The surface that this binder covered on its target, an HNH nuclease domain-containing protein, combined an acidic loop, a short helical patch with exposed aromatic rings, and a helix carrying both hydrophobic and acidic side chains. All the structures and outcomes here were computed, and none was measured in an assay.

Target sequence: MDAALTRLVWQRAKGCCEYCQTPQAADEIAFQIDHVMARKHGGPTTVDNLCLSCFHCNSSKGSDIATLAPRTRRLVPLFNPRRQEWPRHFRWEGAYQVGRTQIGDATIVLLKINDPFRVDLRETLIEEGVFPPV

Starting minibinder, 94 residues: MEDLEIIKDLLKLYLDSPDVTVSNKFQLQQIFYQIRKVKHKMSVSDSPENKKKIKKDSKKLDKLLDKYFKENPNELNKKIKKEAKKAIKKLLKQ

A model of the two together, with the target as the first chain:
Amino acid sequence: MDAALTRLVWQRAKGCCEYCQTPQAADEIAFQIDHVMARKHGGPTTVDNLCLSCFHCNSSKGSDIATLAPRTRRLVPLFNPRRQEWPRHFRWEGAYQVGRTQIGDATIVLLKINDPFRVDLRETLIEEGVFPPV
Amino acid sequence: MEDLEIIKDLLKLYLDSPDVTVSNKFQLQQIFYQIRKVKHKMSVSDSPENKKKIKKDSKKLDKLLDKYFKENPNELNKKIKKEAKKAIKKLLKQ
């Protein structure tokens, strides 16, 4: 992947994970440029199928593009940062990411966004005055 | 505080190793998050209440480090473990 595309993805994301909004500056593990639709499912390496994701979100998502919504048990797509607006599906309640939609709820569960260690990090970042990002 | 930063930097060297796994990265991420939490609390206050919180979080850090070193034995980690134990002992004395 060329340097211009890499720089675009990072700049578009403002250096934050496009799923959980954690800034790269808060994490010692390098964030990854991820395919929204995995290459093995035919996903292209283009600006409209790439996102920035933290290690935890990237690892937890793998190649998944859908999962079961926790309350309804219906199959729903995961949040797609290239086609959907983050605030339509999520909000912050302190250090907890809360879903506004079944897609939001299912994404939070699959990506383990509210794992206790991740909540602890966000609590620390809030106390430092650097979370959530503007 | 400087000791925790050194331990963090030493553990980061392992992240660039070809031997690192997804499981190791999750363990190290938890350790890095806990180090940041302890360091932040150390910068906030000298109150007895805050010192108790620092000791509690340092014991949690110690447990995370012990699990990591047990599951990832190697020559470098053996040396890092010695430095980590000194740092934890110092934090628990406060």

The binder's helix 2 ran across the site, from target F55 and H56, past the loop of D27, E28 and I29, to the target helix spanning F117 to E128. Binder helix 1 flanked the loop, and helix 3 reached target F117 and D120. Each mutant was compared with the parent, meaning the best design up to that point. All substitutions were in the binder, and target residues are labelled as such.

## Mutant 1: Q29->R/F32->K

On helix 2, Q29 hydrogen-bonded to target D27 and H56 and touched I29, while F32 lay against target E28. Replacing both was predicted to be very damaging. The model could not place this mutant reliably, so it showed no new contacts to interpret. Simply adding positive charge beside the acidic loop was apparently no replacement for a close fit.

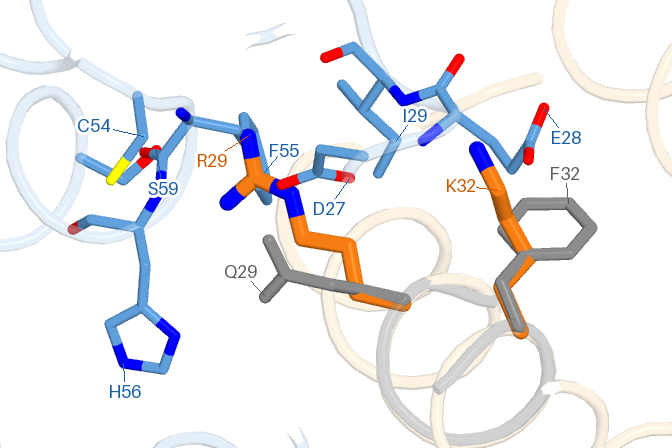
Q29->R/F32->K laid onto the parent's pose near target D27, E28, I29 and H56, with old side chains in gray, new ones in orange and target residues in blue. In every panel, a dashed line is a polar contact in that particular model; the text follows the consensus of the predictions, so the two can differ.

## Mutant 2: R36->E/L64->I

R36 on helix 2 formed a salt bridge with target E128 and touched L125, and L64 on helix 3 rested on target F117. The result was a large predicted loss, with no dependable binding geometry. Placing a carboxylate opposite target E128 seemed a likelier cause than the conservative leucine swap, though the two were not separated.

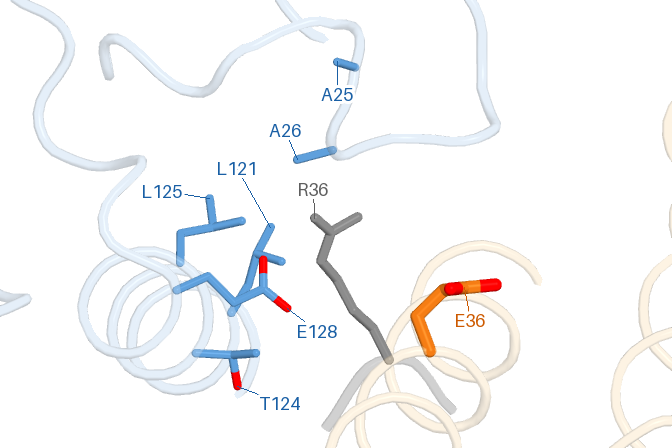
R36->E beside target A26, L125 and E128.

## Mutant 3: K25->F/K60->T

K25 on helix 2 leaned on target F55, while K60 on helix 3 touched target F117 and paired with D120. This mutant was predicted to bind worse. F25 reached target I29 as well as F55, and Q29 picked up target F117, but T60 made no stable contact and L64 came away from target F117. Losing the support of helix 3 probably outweighed the added packing.

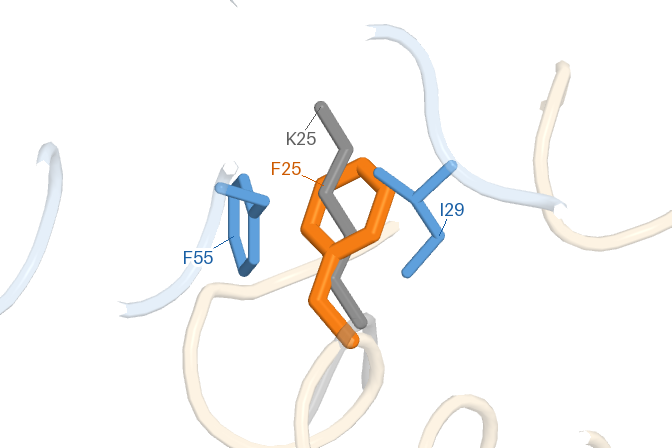
K25->F with target I29 and F55.

## Mutant 4: Q29->R/Y68->F

Q29, the hydrogen-bond partner of target D27 and H56, was changed along with Y68, a helix 3 residue with no lasting target contact. The modelled interaction got weaker. R29 held on to target H56 and I29, but lost the bond to D27 and sat near the positive target R118. F68 stayed off the interface, so the missing bond and charge repulsion were the more plausible causes.

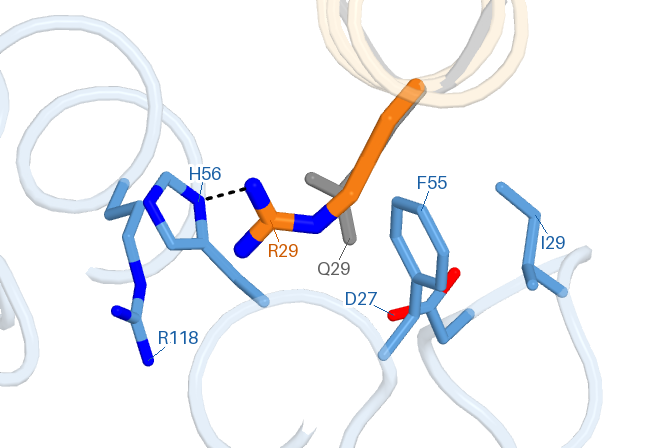
Q29->R among target D27, I29, H56 and R118.

## Mutant 5: K8->Y/Y33->V

K8 on helix 1 made a salt bridge with target E28. Y33 on helix 2 hydrogen-bonded to target D27 and nestled against F117 and L121. The pair was predicted to be tolerated, with no clear change, and the parent was kept.

Y8 hydrogen-bonded to target E28, and V33 touched target D120 and L121. Several neighbours shifted too: L15 gained contact with target E28, while Q29 lost its bond to target H56. New contacts may have offset lost ones, so this did not show that valine alone was harmless.

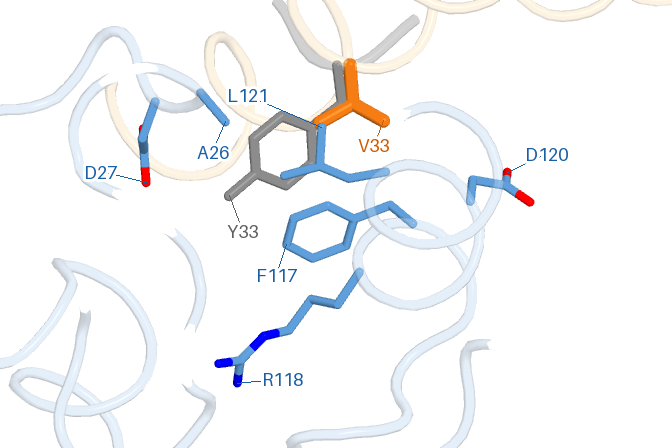
Y33->V near target D27, F117, D120 and L121.

## Mutant 6: K12->R/Y33->H

K12 on helix 1 also paired with target E28, and Y33 spanned the gap from target D27 to F117 and L121. By the model, this mutant was less likely to bind. R12 kept the salt bridge, but H33 bonded to target D120 instead of D27. Further along, R36 lost target L125 and H40 lost its packing against target T124 and E127, suggesting that helix 2 sat less snugly.

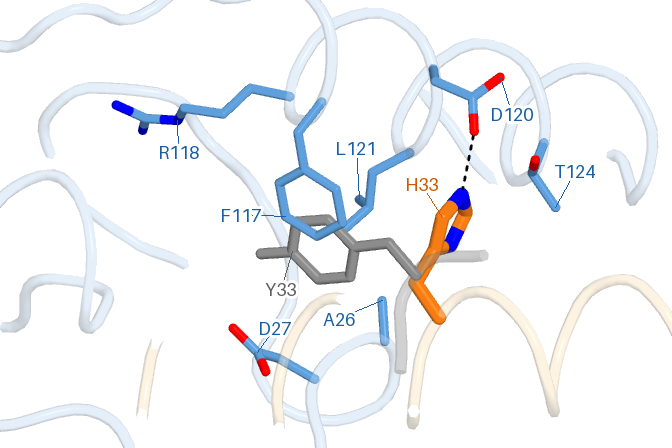
Y33->H with target D27, F117, D120, L121 and T124.

## Mutant 7: K8->E/Y33->F

These substitutions reversed the charge that K8 presented to target E28 and removed the hydroxyl that Y33 offered to target D27. Together they were predicted to be damaging. F33 preserved the ring packing without the hydrogen bond, and E8 put a negative charge next to target E28. Either could have accounted for the loss.

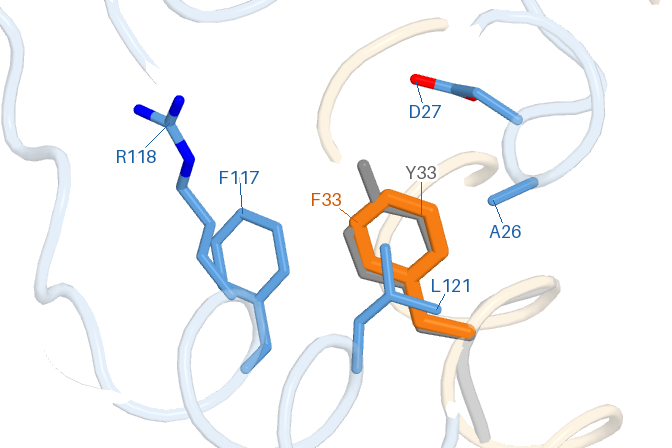
Y33->F against target D27, F117 and L121.

## Mutant 8: Q29->Y/K37->N

Q29 linked target D27 and H56, and K37 on helix 2 formed a salt bridge with target D120. The modelled interaction became much weaker, and no trustworthy pose emerged. Tyrosine may have been too bulky for the glutamine's place, while a short, neutral asparagine could not have supplied the salt bridge.

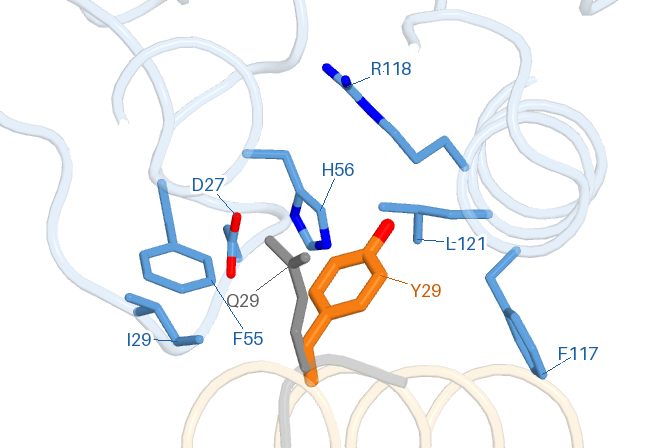
Q29->Y near target D27, I29, H56 and R118.

## Mutant 9: N24->D/R36->Y

N24 on helix 2 had no persistent target contact, whereas R36 touched target L125 and paired with E128. This combination was predicted to be advantageous, and it became the parent.

Y36 lay across target A26, L121, T124 and L125 and hydrogen-bonded to E128, and F32 gained contact with target I29. The broader packing might have helped. So might D24, despite staying off the target, since aspartate near the start of a helix often stabilizes it. This mutant could not distinguish the two.

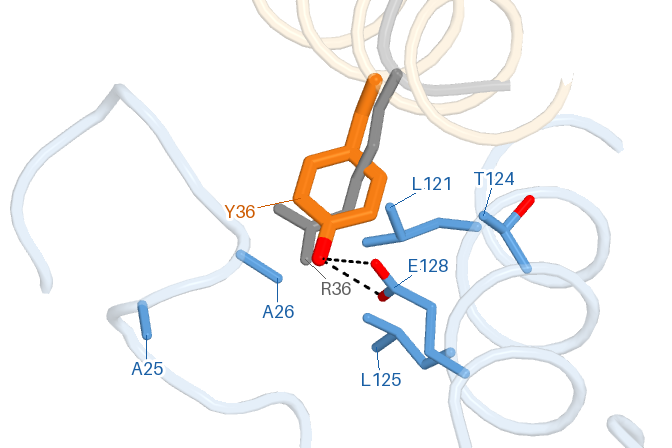
R36->Y among target A26, L121, T124, L125 and E128.

## Mutant 10: F26->Y/Y33->L

F26 on helix 2 covered target F55, H56 and S59. In the new parent, Y33 touched target R118 in addition to D27, F117 and L121. The mutant was predicted to bind far worse, and its placement was uncertain. Leucine lacked both the ring and the hydroxyl of Y33, and the added hydroxyl at position 26 may also have fitted poorly.

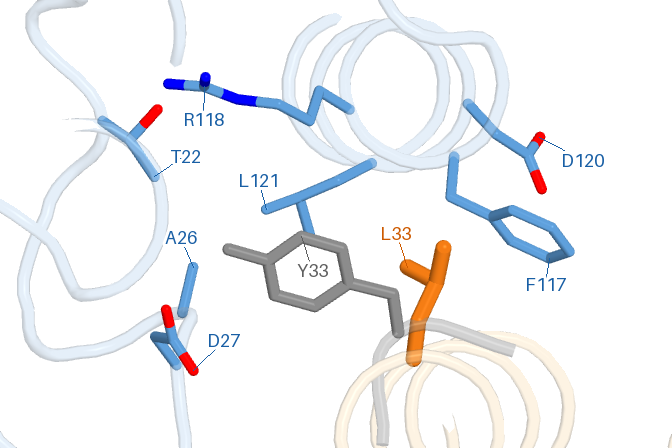
Y33->L beside target D27, F117, R118 and L121.

## Mutant 11: K12->R/F26->T

K12 was paired with target E28, and F26 sat on target F55, H56 and S59. Changing them brought a predicted loss. R12 retained the salt bridge and added a hydrogen bond to the backbone of target E28, but T26 only grazed target F55 and H56. That pointed to the missing aromatic ring as the main cost.

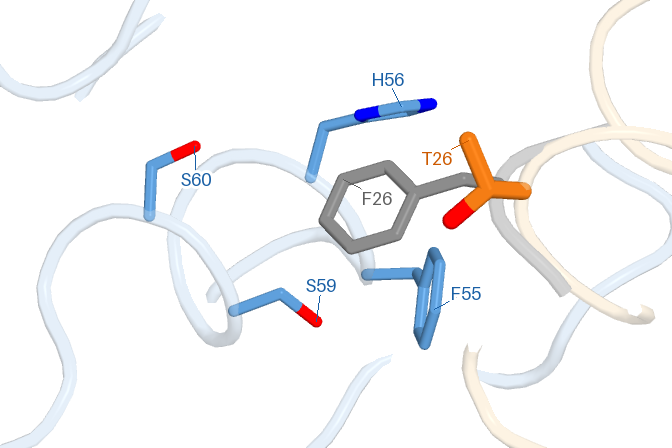
F26->T facing target F55, H56 and S59.

## Mutant 12: E2->K/Y36->R

E2 on helix 1 made no stable target contact. Y36, which spread from target A26 to E128, was returned to arginine. The modelled interaction got stronger, and this became the parent, carrying K2, D24 and R36.

R36 restored the salt bridge to target E128 and touched A26 and L125, covering less surface than tyrosine had. K2 found no partner on the target. Both substitutions made the binder more positive, which may have suited this acidic site, but neither could be credited alone.

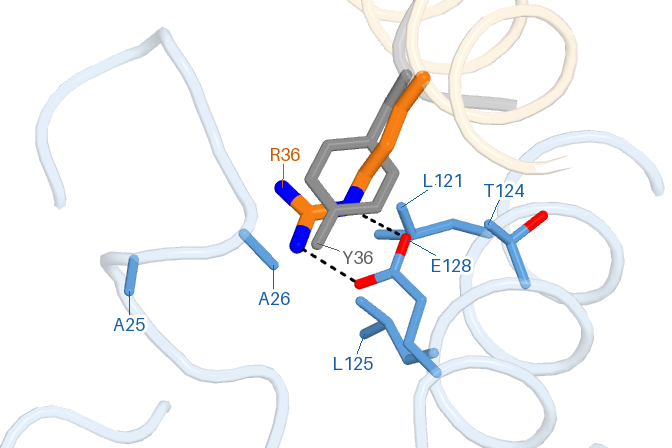
Y36->R with target A26, L125 and E128.

## Mutant 13: L15->S/Y33->F

L15 on helix 1 made a hydrophobic contact with target I29, and Y33 hydrogen-bonded to target D27. The mutant was predicted to bind worse than its parent. S15 hardly reached target I29, F33 lost the bond to target D27 and the contact with R118, and K12 lost its salt bridge. Both F33 mutants were consistent with a useful tyrosine hydroxyl, although each carried a second plausible liability.

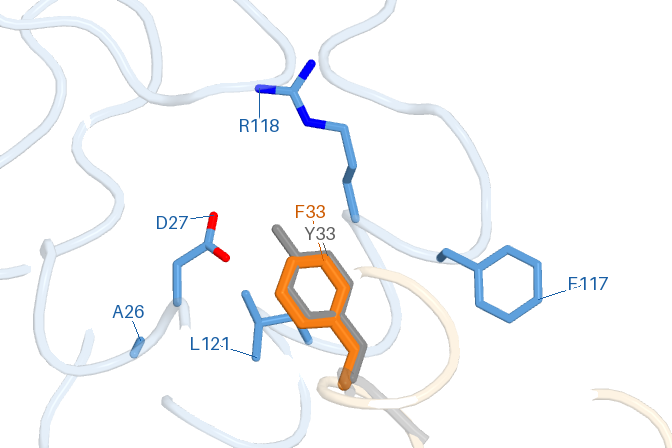
Y33->F near target D27, F117, R118 and L121.

## Mutant 14: K25->I/Y33->R

K25 rested on target F55, while Y33 sat between target D27 and F117, R118 and L121. A large predicted loss followed. I25 touched target I29 and F55. R33 kept target F117 and L121 and bonded to the F117 backbone, but made no salt bridge with D27. The broken link to the loop probably contributed, as may the loss of K12's salt bridge to target E28.

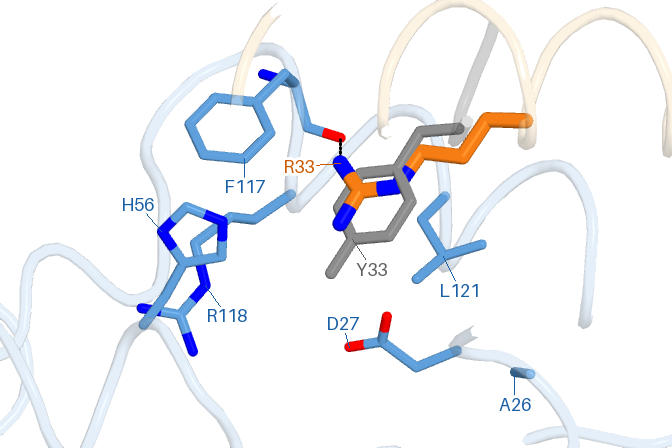
Y33->R among target D27, F117, R118 and L121.

## Mutant 15: K25->N/R36->E

In the parent, K25 contacted target F55, and R36 touched target A26 and L125 while pairing with E128. The model made this mutant far less likely to bind and could not settle on a pose. Glutamate at position 36 had now fared badly with two different partner substitutions, strengthening the case for repulsion from target E128.

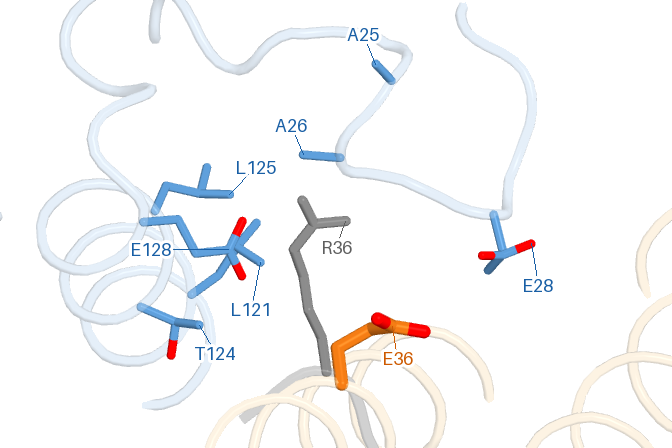
R36->E laid onto the parent's pose near target A26, L125 and E128.

## Mutant 16: L15->Y/Y33->L

L15 touched target I29, and Y33 connected target D27 with F117, R118 and L121. These substitutions were predicted to be strongly damaging. Y15 still met target I29, but L33 contacted only the target helix, at F117, D120, L121 and T124. F26 also slipped off target F55 and S59, so the disturbance seemed to spread along helix 2.

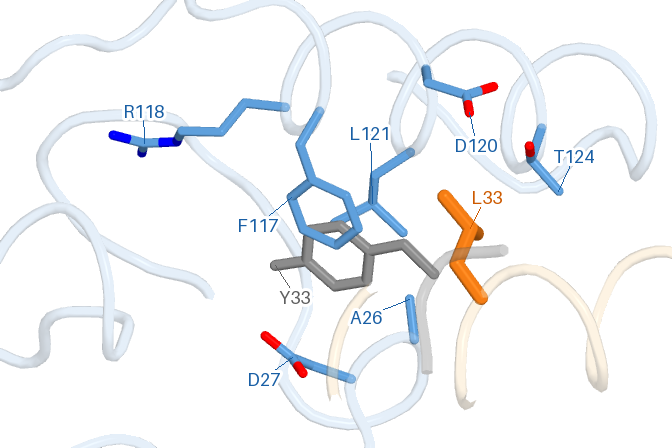
Y33->L with target D27, F117, D120, L121 and T124.

## Mutant 17: Q30->F/R36->F

Q30 on helix 2 lay against target F117, and R36 supplied the salt bridge to target E128. With phenylalanine at both positions, the modelled interaction got far weaker. There was no reliable structure to explain why. F36 could not have offered target E128 a salt bridge or hydrogen bond, and F30 may have crowded target F117.

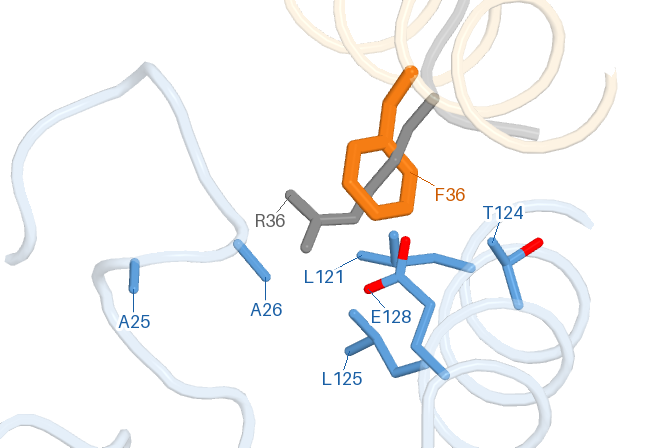
R36->F beside target L121, T124, L125 and E128.

## Mutant 18: F32->V/R36->Y

F32 leaned on target E28, while R36 contacted target A26, L125 and E128. The outcome was a large predicted loss. V32 still touched target E28, and Y36 made most of the contacts seen in mutant 9, apart from target A26, so the contacts did not explain the size of the drop. Since Y36 had earlier been part of a predicted gain, suspicion fell on valine, which is smaller than phenylalanine and a poorer helix former.

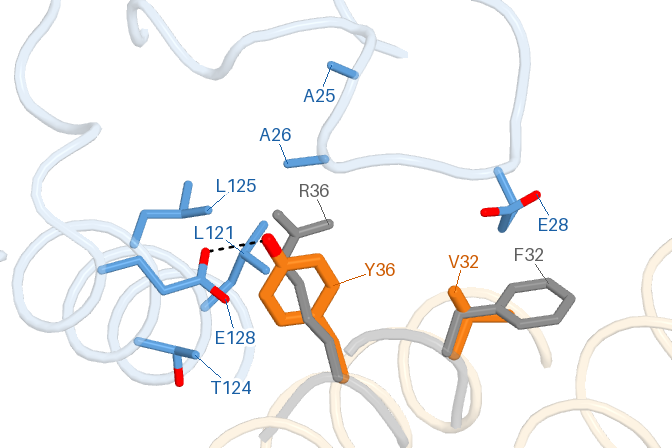
F32->V/R36->Y near target E28, L121, T124, L125 and E128.

## Mutant 19: K25->M/F26->R

K25 and F26 shared target F55, with F26 also covering target H56 and S59. This mutant was predicted to bind worse. M25 reached target I29 and F55, while R26 kept target F55 and hydrogen-bonded to S59 but lost H56. As with threonine, a polar side chain seemed a poor substitute for the flat ring at position 26.

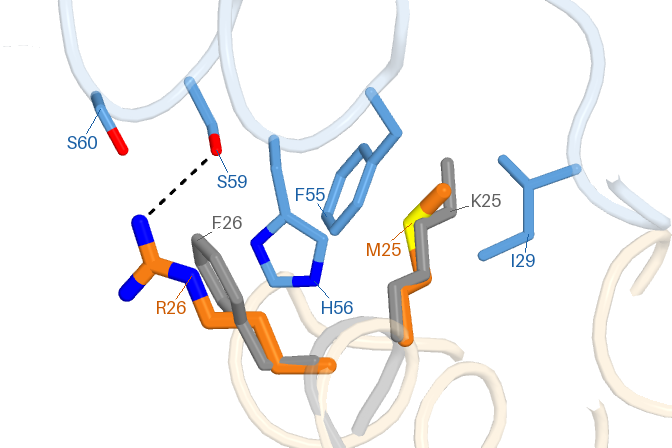
K25->M/F26->R with target I29, F55, H56 and S59.

## The best design and what the predictions favored

Mutant 12 was the best design overall. It had a confidently modelled interface and was predicted to bind far better than the starting binder.

Final sequence: MKDLEIIKDLLKLYLDSPDVTVSDKFQLQQIFYQIRKVKHKMSVSDSPENKKKIKKDSKKLDKLLDKYFKENPNELNKKIKKEAKKAIKKLLKQ

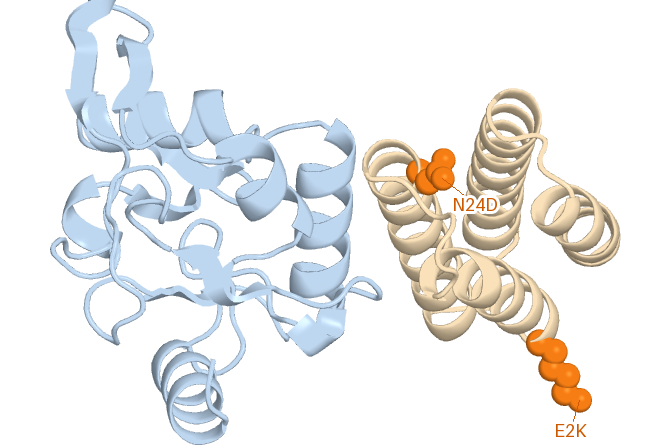
The final complex, with the target in pale blue, the binder in pale orange and the side chains of E2->K/N24->D as orange spheres.

Because position 36 returned to arginine, the only net changes were E2->K/N24->D. Neither residue held a steady contact with the target, so direct contacts did not explain the predicted gain. Helix stability and longer-range electrostatics were possible reasons.

Substitutions always came in pairs, so the preferences at single positions remained inferences. The predictions favored an interface carried by helix 2, with phenylalanine at 26 over target F55 and H56, glutamine at 29 bonding to target D27 and H56, and phenylalanine at 32 against target E28. At 33 they favored tyrosine, whose hydroxyl reached target D27 while its ring met F117 and L121. Valine there was tolerated only in the mutant that also carried K8->Y. Position 36 suited a side chain able both to pack on target L125 and to bond with E128, as arginine did and tyrosine could.

Around that core, the favored design kept K8 and K12 opposite target E28, and K37 and K60 opposite target D120. L15 covered target I29, Q30 and L64 met target F117, and H40 lay along target T124, E127 and E128.

The predictions argued against acidic residues facing target E28 or E128, arginine or tyrosine at 29, and smaller side chains at 15, 26, 32 or 60. Extra hydrophobic contact at 25 never rescued a mutant. Although the site was acidic, the model favored positive charge mainly around its rim, and every mutant that put it at 26, 29, 32 or 33 was predicted to bind worse.